Side-chain replacements in a minibinder against ribosomal protein uL10

The target was large ribosomal subunit protein uL10 from the Patescibacteria group.

Target sequence: MPKTKQQKTAVIDTLSKGLKEAKAVVFANFQGLTVVEAEELRNLCRTENIKVVAAKKTLVKKACEQAGYEVNPKEFEGGIATFYGVGDEVAPARIVNNFAKKHEIVKIFGGLLEGKFISADFVQSLATLPSKQELLAKLVSSLNAPVSGLVTVMSGNLRGFVRVLDAYKNSKASV

Starting binder sequence: SFEEYKEKLLETEELREIYNKYLELKKKNPPLAMVFEIYFLGLMEIFGGDVEKAKELLKMLIDYFINKANQ

Co-folded model of the target and the binder:
Amino acid sequence: MPKTKQQKTAVIDTLSKGLKEAKAVVFANFQGLTVVEAEELRNLCRTENIKVVAAKKTLVKKACEQAGYEVNPKEFEGGIATFYGVGDEVAPARIVNNFAKKHEIVKIFGGLLEGKFISADFVQSLATLPSKQELLAKLVSSLNAPVSGLVTVMSGNLRGFVRVLDAYKNSKASV
Amino acid sequence: SFEEYKEKLLETEELREIYNKYLELKKKNPPLAMVFEIYFLGLMEIFGGDVEKAKELLKMLIDYFINKANQ
Repeated sequence: MPKTKQQKTAVIDTLSKGLKEAKAVVFANFQGLTVVEAEELRNLCRTENIKVVAAKKTLVKKACEQAGYEVNPKEFEGGIATFYGVGDEVAPARIVNNFAKKHEIVKIFGGLLEGKFISADFVQSLATLPSKQELLAKLVSSLNAPVSGLVTVMSGNLRGFVRVLDAYKNSKASV
Repeated sequence: SFEEYKEKLLETEELREIYNKYLELKKKNPPLAMVFEIYFLGLMEIFGGDVEKAKELLKMLIDYFINKANQ
């Protein structure tokens, strides 16, 4: 049953708003997944606070245009799932690519990063990376002992991290 | 934006080495270079835009992406 005009407009508006706010977006086919497989993918996205919107390519194209982005609709096939989130630049790519490895029907068409369309190969490159927070925490923990202690205190608390580093620096300067 | 930090990265030999490694990364693997730029800006947000305070972490960050590009 095709969507009504009101349903199409609601999908376009919801997706357009999400695309404007997202740090990263992935476009993929997931048509042909079983109900169980689709729910598994939605649950994975839920844990990373990633939204999933399924729509025909024409609605996805309209939502991208409304958000001010240029995408190549010729690369899109079938039903399009759009994966987007505000918290992490690599999580949409990681989740979708890892799921696609286990489920051949899922094909990545590309994505958006920094307001620009990125190829399917680019998305696959993103999927191999740790998140920004994971990598930065790992790097800070690799410094000498005084800074390593700061990483332990600062887990998940960005403002406190800066304060502790400033206090540490001021302490050494006054000696 | 990353481009705003270019002049600061050219101010010292140590910072210039980071920038030169970034240019090598960008030539070899443009996608990874774009992600480096994004994570770099994440570090600048943490350090209030102070590149010198973040210098040791920036050296580690670019080396991580260079190593990733060589895999």

No experiment stands behind these structures or binding outcomes; all are predictions.

The first variant changed binder Met34 to Tyr, in helix 3. Following this replacement, predicted binding was greatly reduced. Methionine had rested against target Leu113, Glu114 and Phe122. Tyrosine hydrogen-bonded to the target's Leu113 backbone and reached Lys116, but left Glu114 and Phe122, while binder Tyr39 lost a hydrogen bond to the backbone of target Lys132. The rigid ring probably fitted this site poorly.

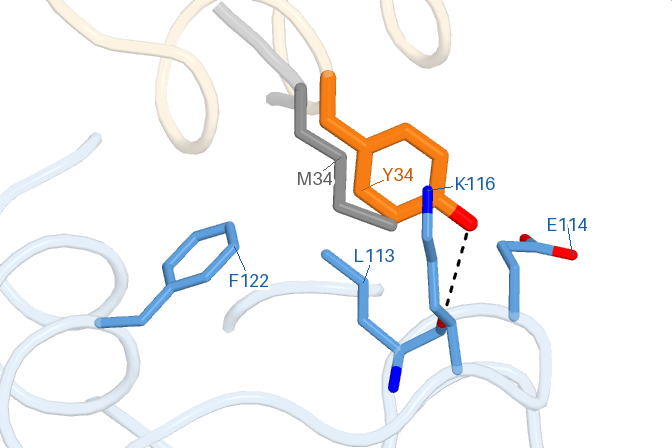
Binder Met34 to Tyr, with the old side chain gray, the new one orange, and target Leu113, Glu114, Lys116 and Phe122 blue. Throughout, dashed lines are the polar contacts of just the one model drawn; a bond that most other predictions lack is treated as absent in the text.

The binder variant combining Leu32 to Ser with Met60 to Arg lost much of its predicted affinity. Serine only grazed target Leu129, which leucine had covered. In helix 4, arginine hydrogen-bonded to target Ser142 but gave up methionine's contacts with target Leu139 and Leu143. Either loss of nonpolar contact could have been responsible.

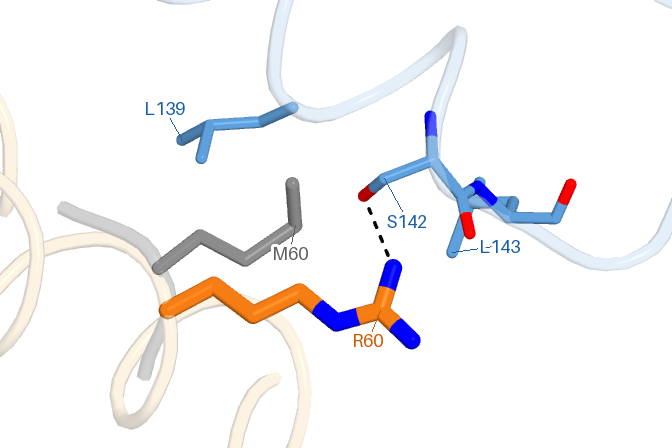
Binder Met60 to Arg, with target Leu139, Ser142 and Leu143.

With binder Ile46 changed to Leu, modelled engagement of the target intensified. This helix 3 residue had touched target Leu158 and Phe161, and afterwards kept only Phe161, so the contacts did not explain the gain. Leucine's greater preference for helices may have helped. The replacement was carried forward.

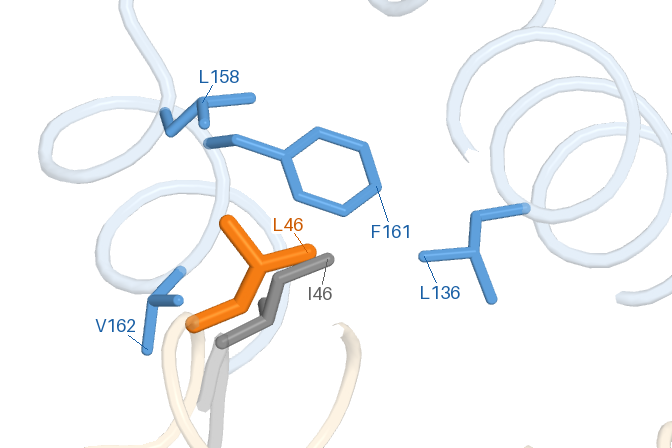
Binder Ile46 to Leu, with target Leu158 and Phe161.

Changing binder Gly42 to Pro and Leu46 to Ala seemed to hurt predicted binding. Alanine lost the contact with target Phe161, while proline pressed against target Lys132, which glycine had scarcely reached. Proline also lacks the backbone hydrogen needed within a helix, so either replacement might have been costly.

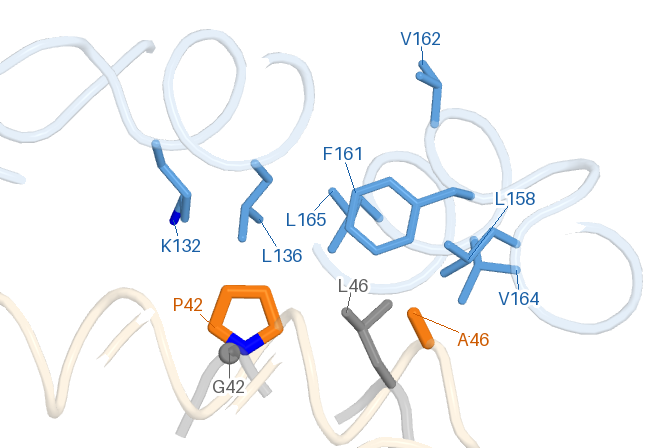
Binder Gly42 to Pro and Leu46 to Ala, with target Lys132, Leu136 and Phe161.

For binder Met34 to Val with Leu57 to Trp, the computed outcome was a strongly destabilized complex. Met34 had occupied the patch around target Leu113 and Phe122, and Leu57, in helix 4, had met target Leu139, Val140 and Leu143. The variant could not be placed reliably, leaving its contacts unknown.

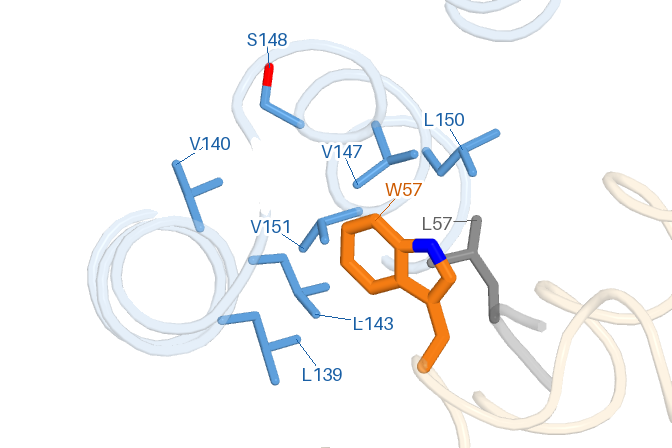
Binder Leu57 to Trp, with target Leu139, Val140 and Leu143.

Following the binder replacements Pro31 to Asp and Met60 to Lys, predicted binding was enhanced. Aspartate kept proline's contact with target Phe122. Lysine retained target Leu139, Ser142 and Leu143 and added a hydrogen bond to Ser142. Unlike the earlier arginine, it apparently supplied a polar tip while its carbon chain still covered the leucines, although neither replacement was tested alone. Both joined the best design so far.

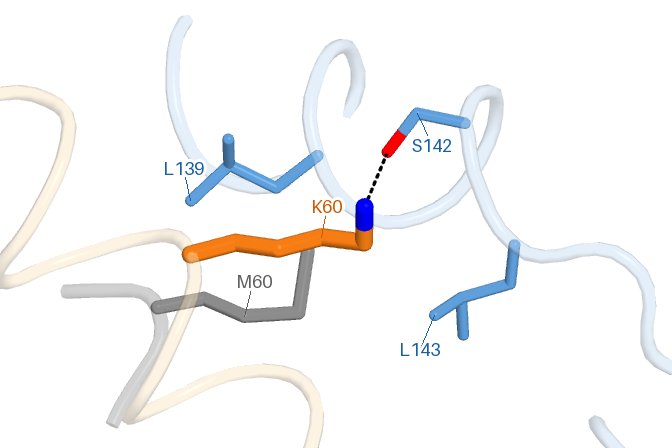
Binder Met60 to Lys, with target Leu139, Ser142 and Leu143.

The binder variant pairing Met34 to Tyr with Val35 to Glu suffered a large loss of predicted affinity. No dependable binding arrangement emerged. Tyrosine had already been unfavorable alone, and glutamate put a charge where valine had nestled against the target's nonpolar Phe122, Leu126 and Leu129, possibly adding to the cost.

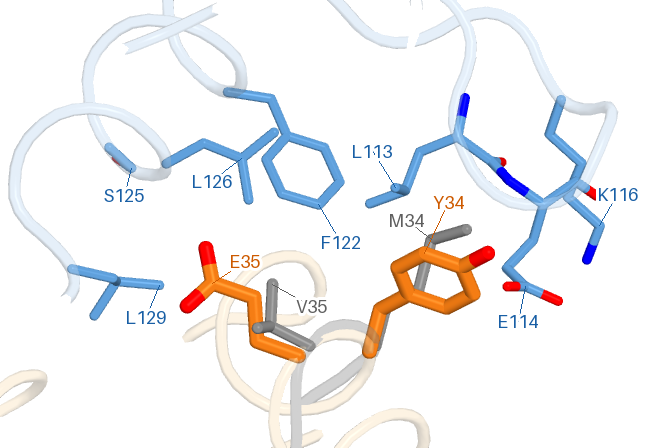
Binder Met34 to Tyr and Val35 to Glu, overlaid on the earlier design's pose, with target Leu113, Phe122, Leu126 and Leu129.

With binder Leu57 changed to Val and Phe65 to Arg, modelled engagement waned sharply. The variant's position on the target was uncertain. Valine shortened the side chain facing target Leu139, Val140 and Leu143, while arginine replaced a ring lying against target Leu129 and Leu135. Burying a charge between those leucines was a plausible, unproven cause.

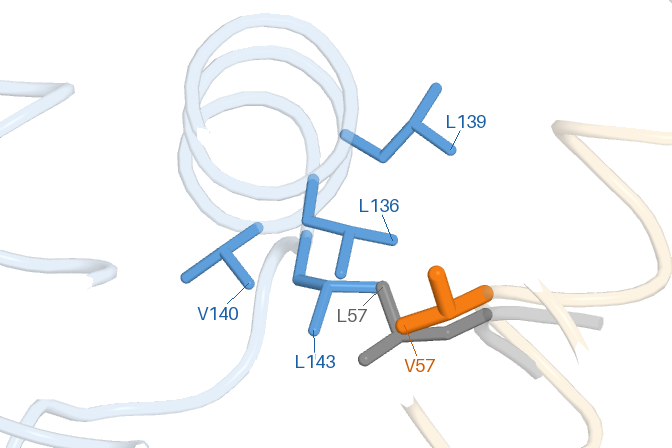
Binder Leu57 to Val, overlaid on the earlier design's pose, with target Leu139, Val140 and Leu143.

Changing binder Met34 to Ala and Lys60 to Gln appeared to weaken predicted binding. Alanine kept target Phe122 but no longer reached Leu113 or Glu114. Glutamine preserved the contacts with target Leu139 and Leu143 and the hydrogen bond to Ser142. Elsewhere, binder Lys68 lost a hydrogen bond to target Thr128. The effects of the two replacements could not be separated.

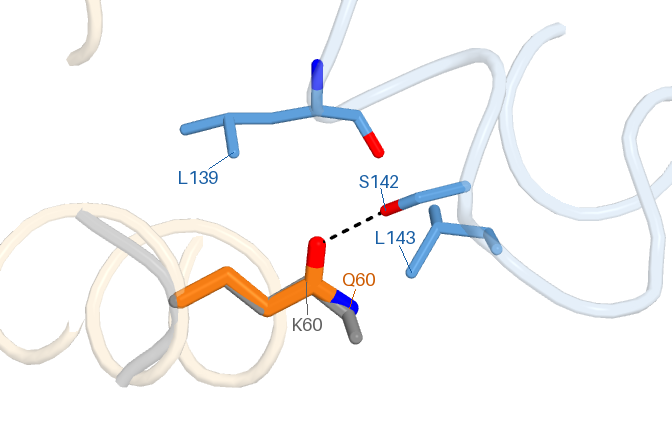
Binder Lys60 to Gln, with target Leu139, Ser142 and Leu143.

For binder Glu45 to Asp with Lys68 to Met, the predicted outcome was a much less stable complex. The backbone at position 45 lost its hydrogen bond to target Asn157. Methionine, near the end of helix 4, still touched target Leu129 but lacked the amino group to bond with Thr128. Binder Leu32 and Phe47 also lost contacts, suggesting a wider loosening.

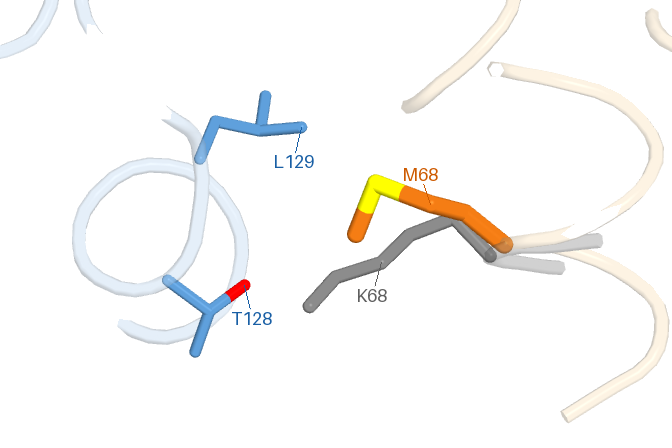
Binder Lys68 to Met, with target Thr128 and Leu129.

Following the change of binder Asn67 to Asp, predicted binding was essentially unaltered. Neither residue made lasting contact with the target, which probably explained why helix 4 tolerated the added charge. The best design so far kept asparagine.

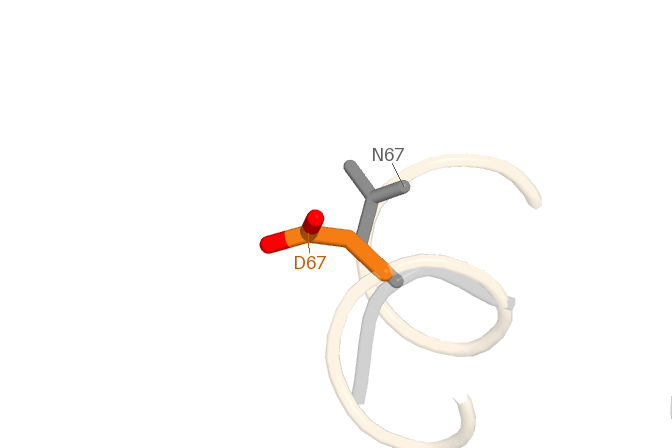
Binder Asn67 to Asp, with no target residue close enough to draw.

The binder variant with Leu32 to Asn and Phe47 to Val lost predicted affinity. Asparagine left target Leu129 and merely brushed Ser125. Valine gave up phenylalanine's contacts with target Val153 and Met154 and hardly reached Leu165. Both replacements presumably left less nonpolar surface buried.

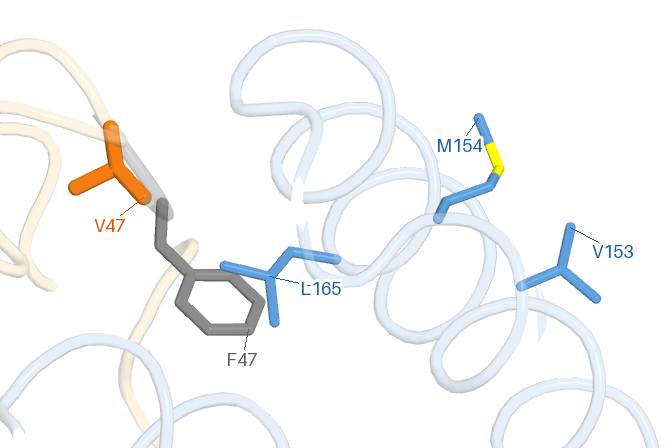
Binder Phe47 to Val, with target Val153, Met154 and Leu165.

With binder Val35 changed to Met and Tyr64 to Glu, computed engagement fell steeply. The new contacts could not be assigned with confidence. Methionine may have crowded valine's site at target Phe122, Leu126 and Leu129, or glutamate may have been a poor substitute for the ring against target Pro130 and Leu135.

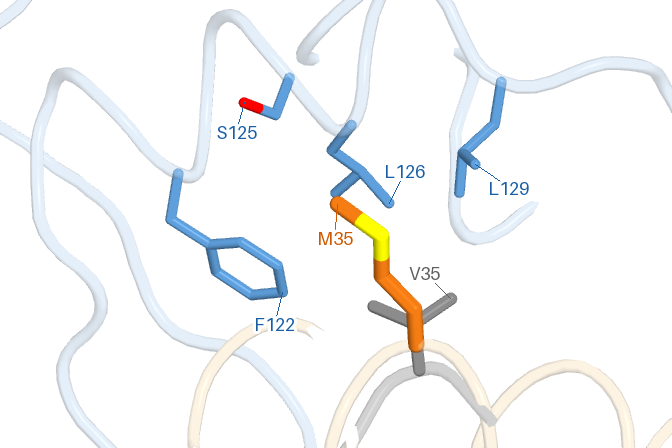
Binder Val35 to Met, with target Phe122, Leu126 and Leu129.

Changing binder Met34 to Ile and Leu46 to Met seemed neutral for predicted binding. Isoleucine retained only target Phe122. Position 46, which by then lay against target Gly160 and Val164, exchanged Gly160 for Met154. These similarly sized nonpolar residues may each have been tolerated, or their effects may have cancelled. Neither was kept.

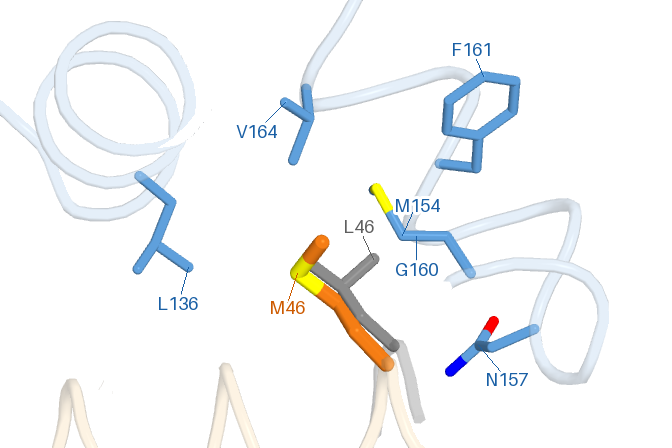
Binder Leu46 to Met, with target Met154, Gly160 and Val164.

For binder Thr12 to Ser with Leu57 to Ala, the computed outcome was a more stable complex. Position 12, in a loop, had no persistent target contact before or after. Alanine only skimmed target Leu139 and Leu143, whereas leucine had engaged both and Val140. Binder Lys68 settled against target Thr128, but other contacts were lost, so the gain had no clear structural explanation. Both replacements were carried forward.

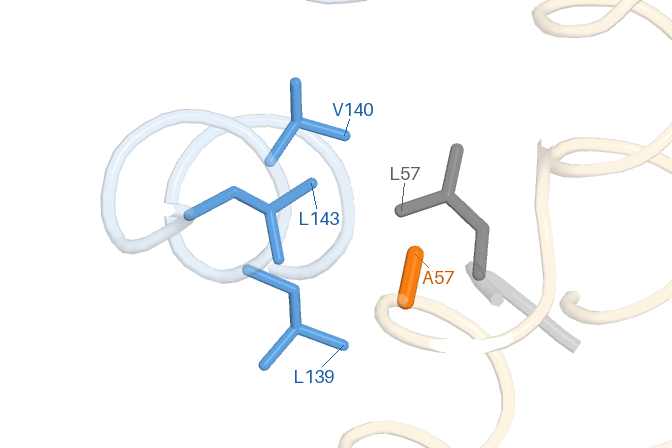
Binder Leu57 to Ala, with target Leu139, Val140 and Leu143.

Following the change of binder Lys68 to Tyr, predicted binding was reduced. Tyrosine kept a hydrogen bond to target Thr128, but the bond to the target backbone moved from Thr128 to Ser125. Although some new contacts formed, binder Leu32 and Val35 lost target Leu129, and binder Met34 lost target Phe122. The ring may have shifted helix 3 on its nonpolar patch.

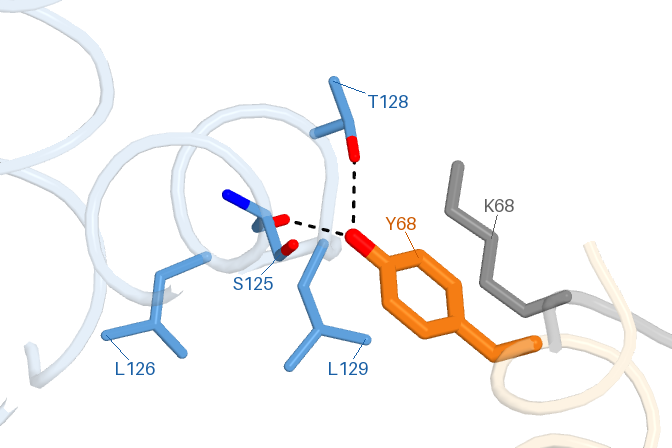
Binder Lys68 to Tyr, with target Ser125, Thr128 and Leu129.

The Gly42 to Pro variant of the binder lost predicted affinity. Proline made fuller contact with target Lys132 and Leu136 than glycine had, but binder Val35 parted from target Leu126. Crowding or distortion of helix 3 could have outweighed the added contact.

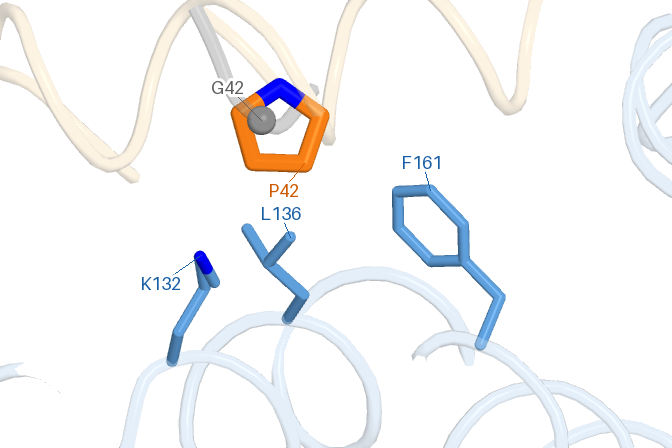
Binder Gly42 to Pro, with target Lys132, Leu136 and Phe161.

With binder Gly42 changed to Ala, modelled engagement waned. The new methyl group met target Lys132, which glycine had only grazed. Because alanine suits helices well, its shared outcome with proline suggested a shortage of room for a side chain here.

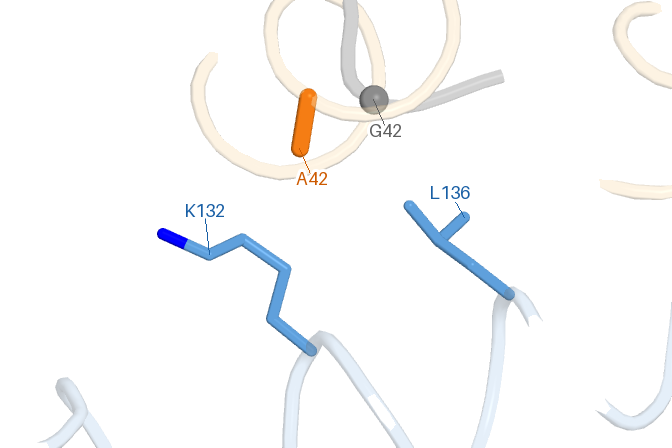
Binder Gly42 to Ala, with target Lys132 and Leu136.

The best design overall carried Thr12 to Ser, Pro31 to Asp, Ile46 to Leu, Leu57 to Ala and Met60 to Lys. It was predicted to bind far better than the starting binder, with a confidently modelled interface.

Final binder sequence: SFEEYKEKLLESEELREIYNKYLELKKKNPDLAMVFEIYFLGLMELFGGDVEKAKEALKKLIDYFINKANQ

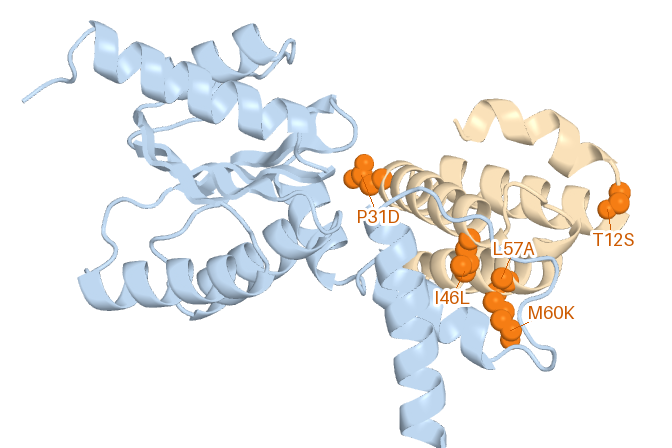
The final complex, with the target pale blue, the binder pale orange and the side chains that differ from the start as orange spheres.

The predictions favored a largely nonpolar face on binder helices 3 and 4, edged with hydrogen bonds. Binder Leu32, Met34, Val35 and Ile38 covered the patch around target Leu113, Phe122 and Leu129. Binder Leu43, Leu61, Tyr64 and Phe65 met the target's leucines from Leu129 to Leu139, while binder Tyr39 bonded to the target backbone. Lysine suited binder positions 60 and 68, offering a carbon chain to target leucines and a polar tip near Ser142 or Thr128, although only the bonds to Thr128 persisted in the final model.

The predictions also favored a medium-sized nonpolar residue at binder position 34, glycine at 42 and leucine at 46, and accepted alanine at 57. They disfavored tyrosine at 34 or 68 and proline or alanine at 42. On the weaker evidence of paired replacements, they also argued against small polar residues at 32 and charges at 35, 64 or 65.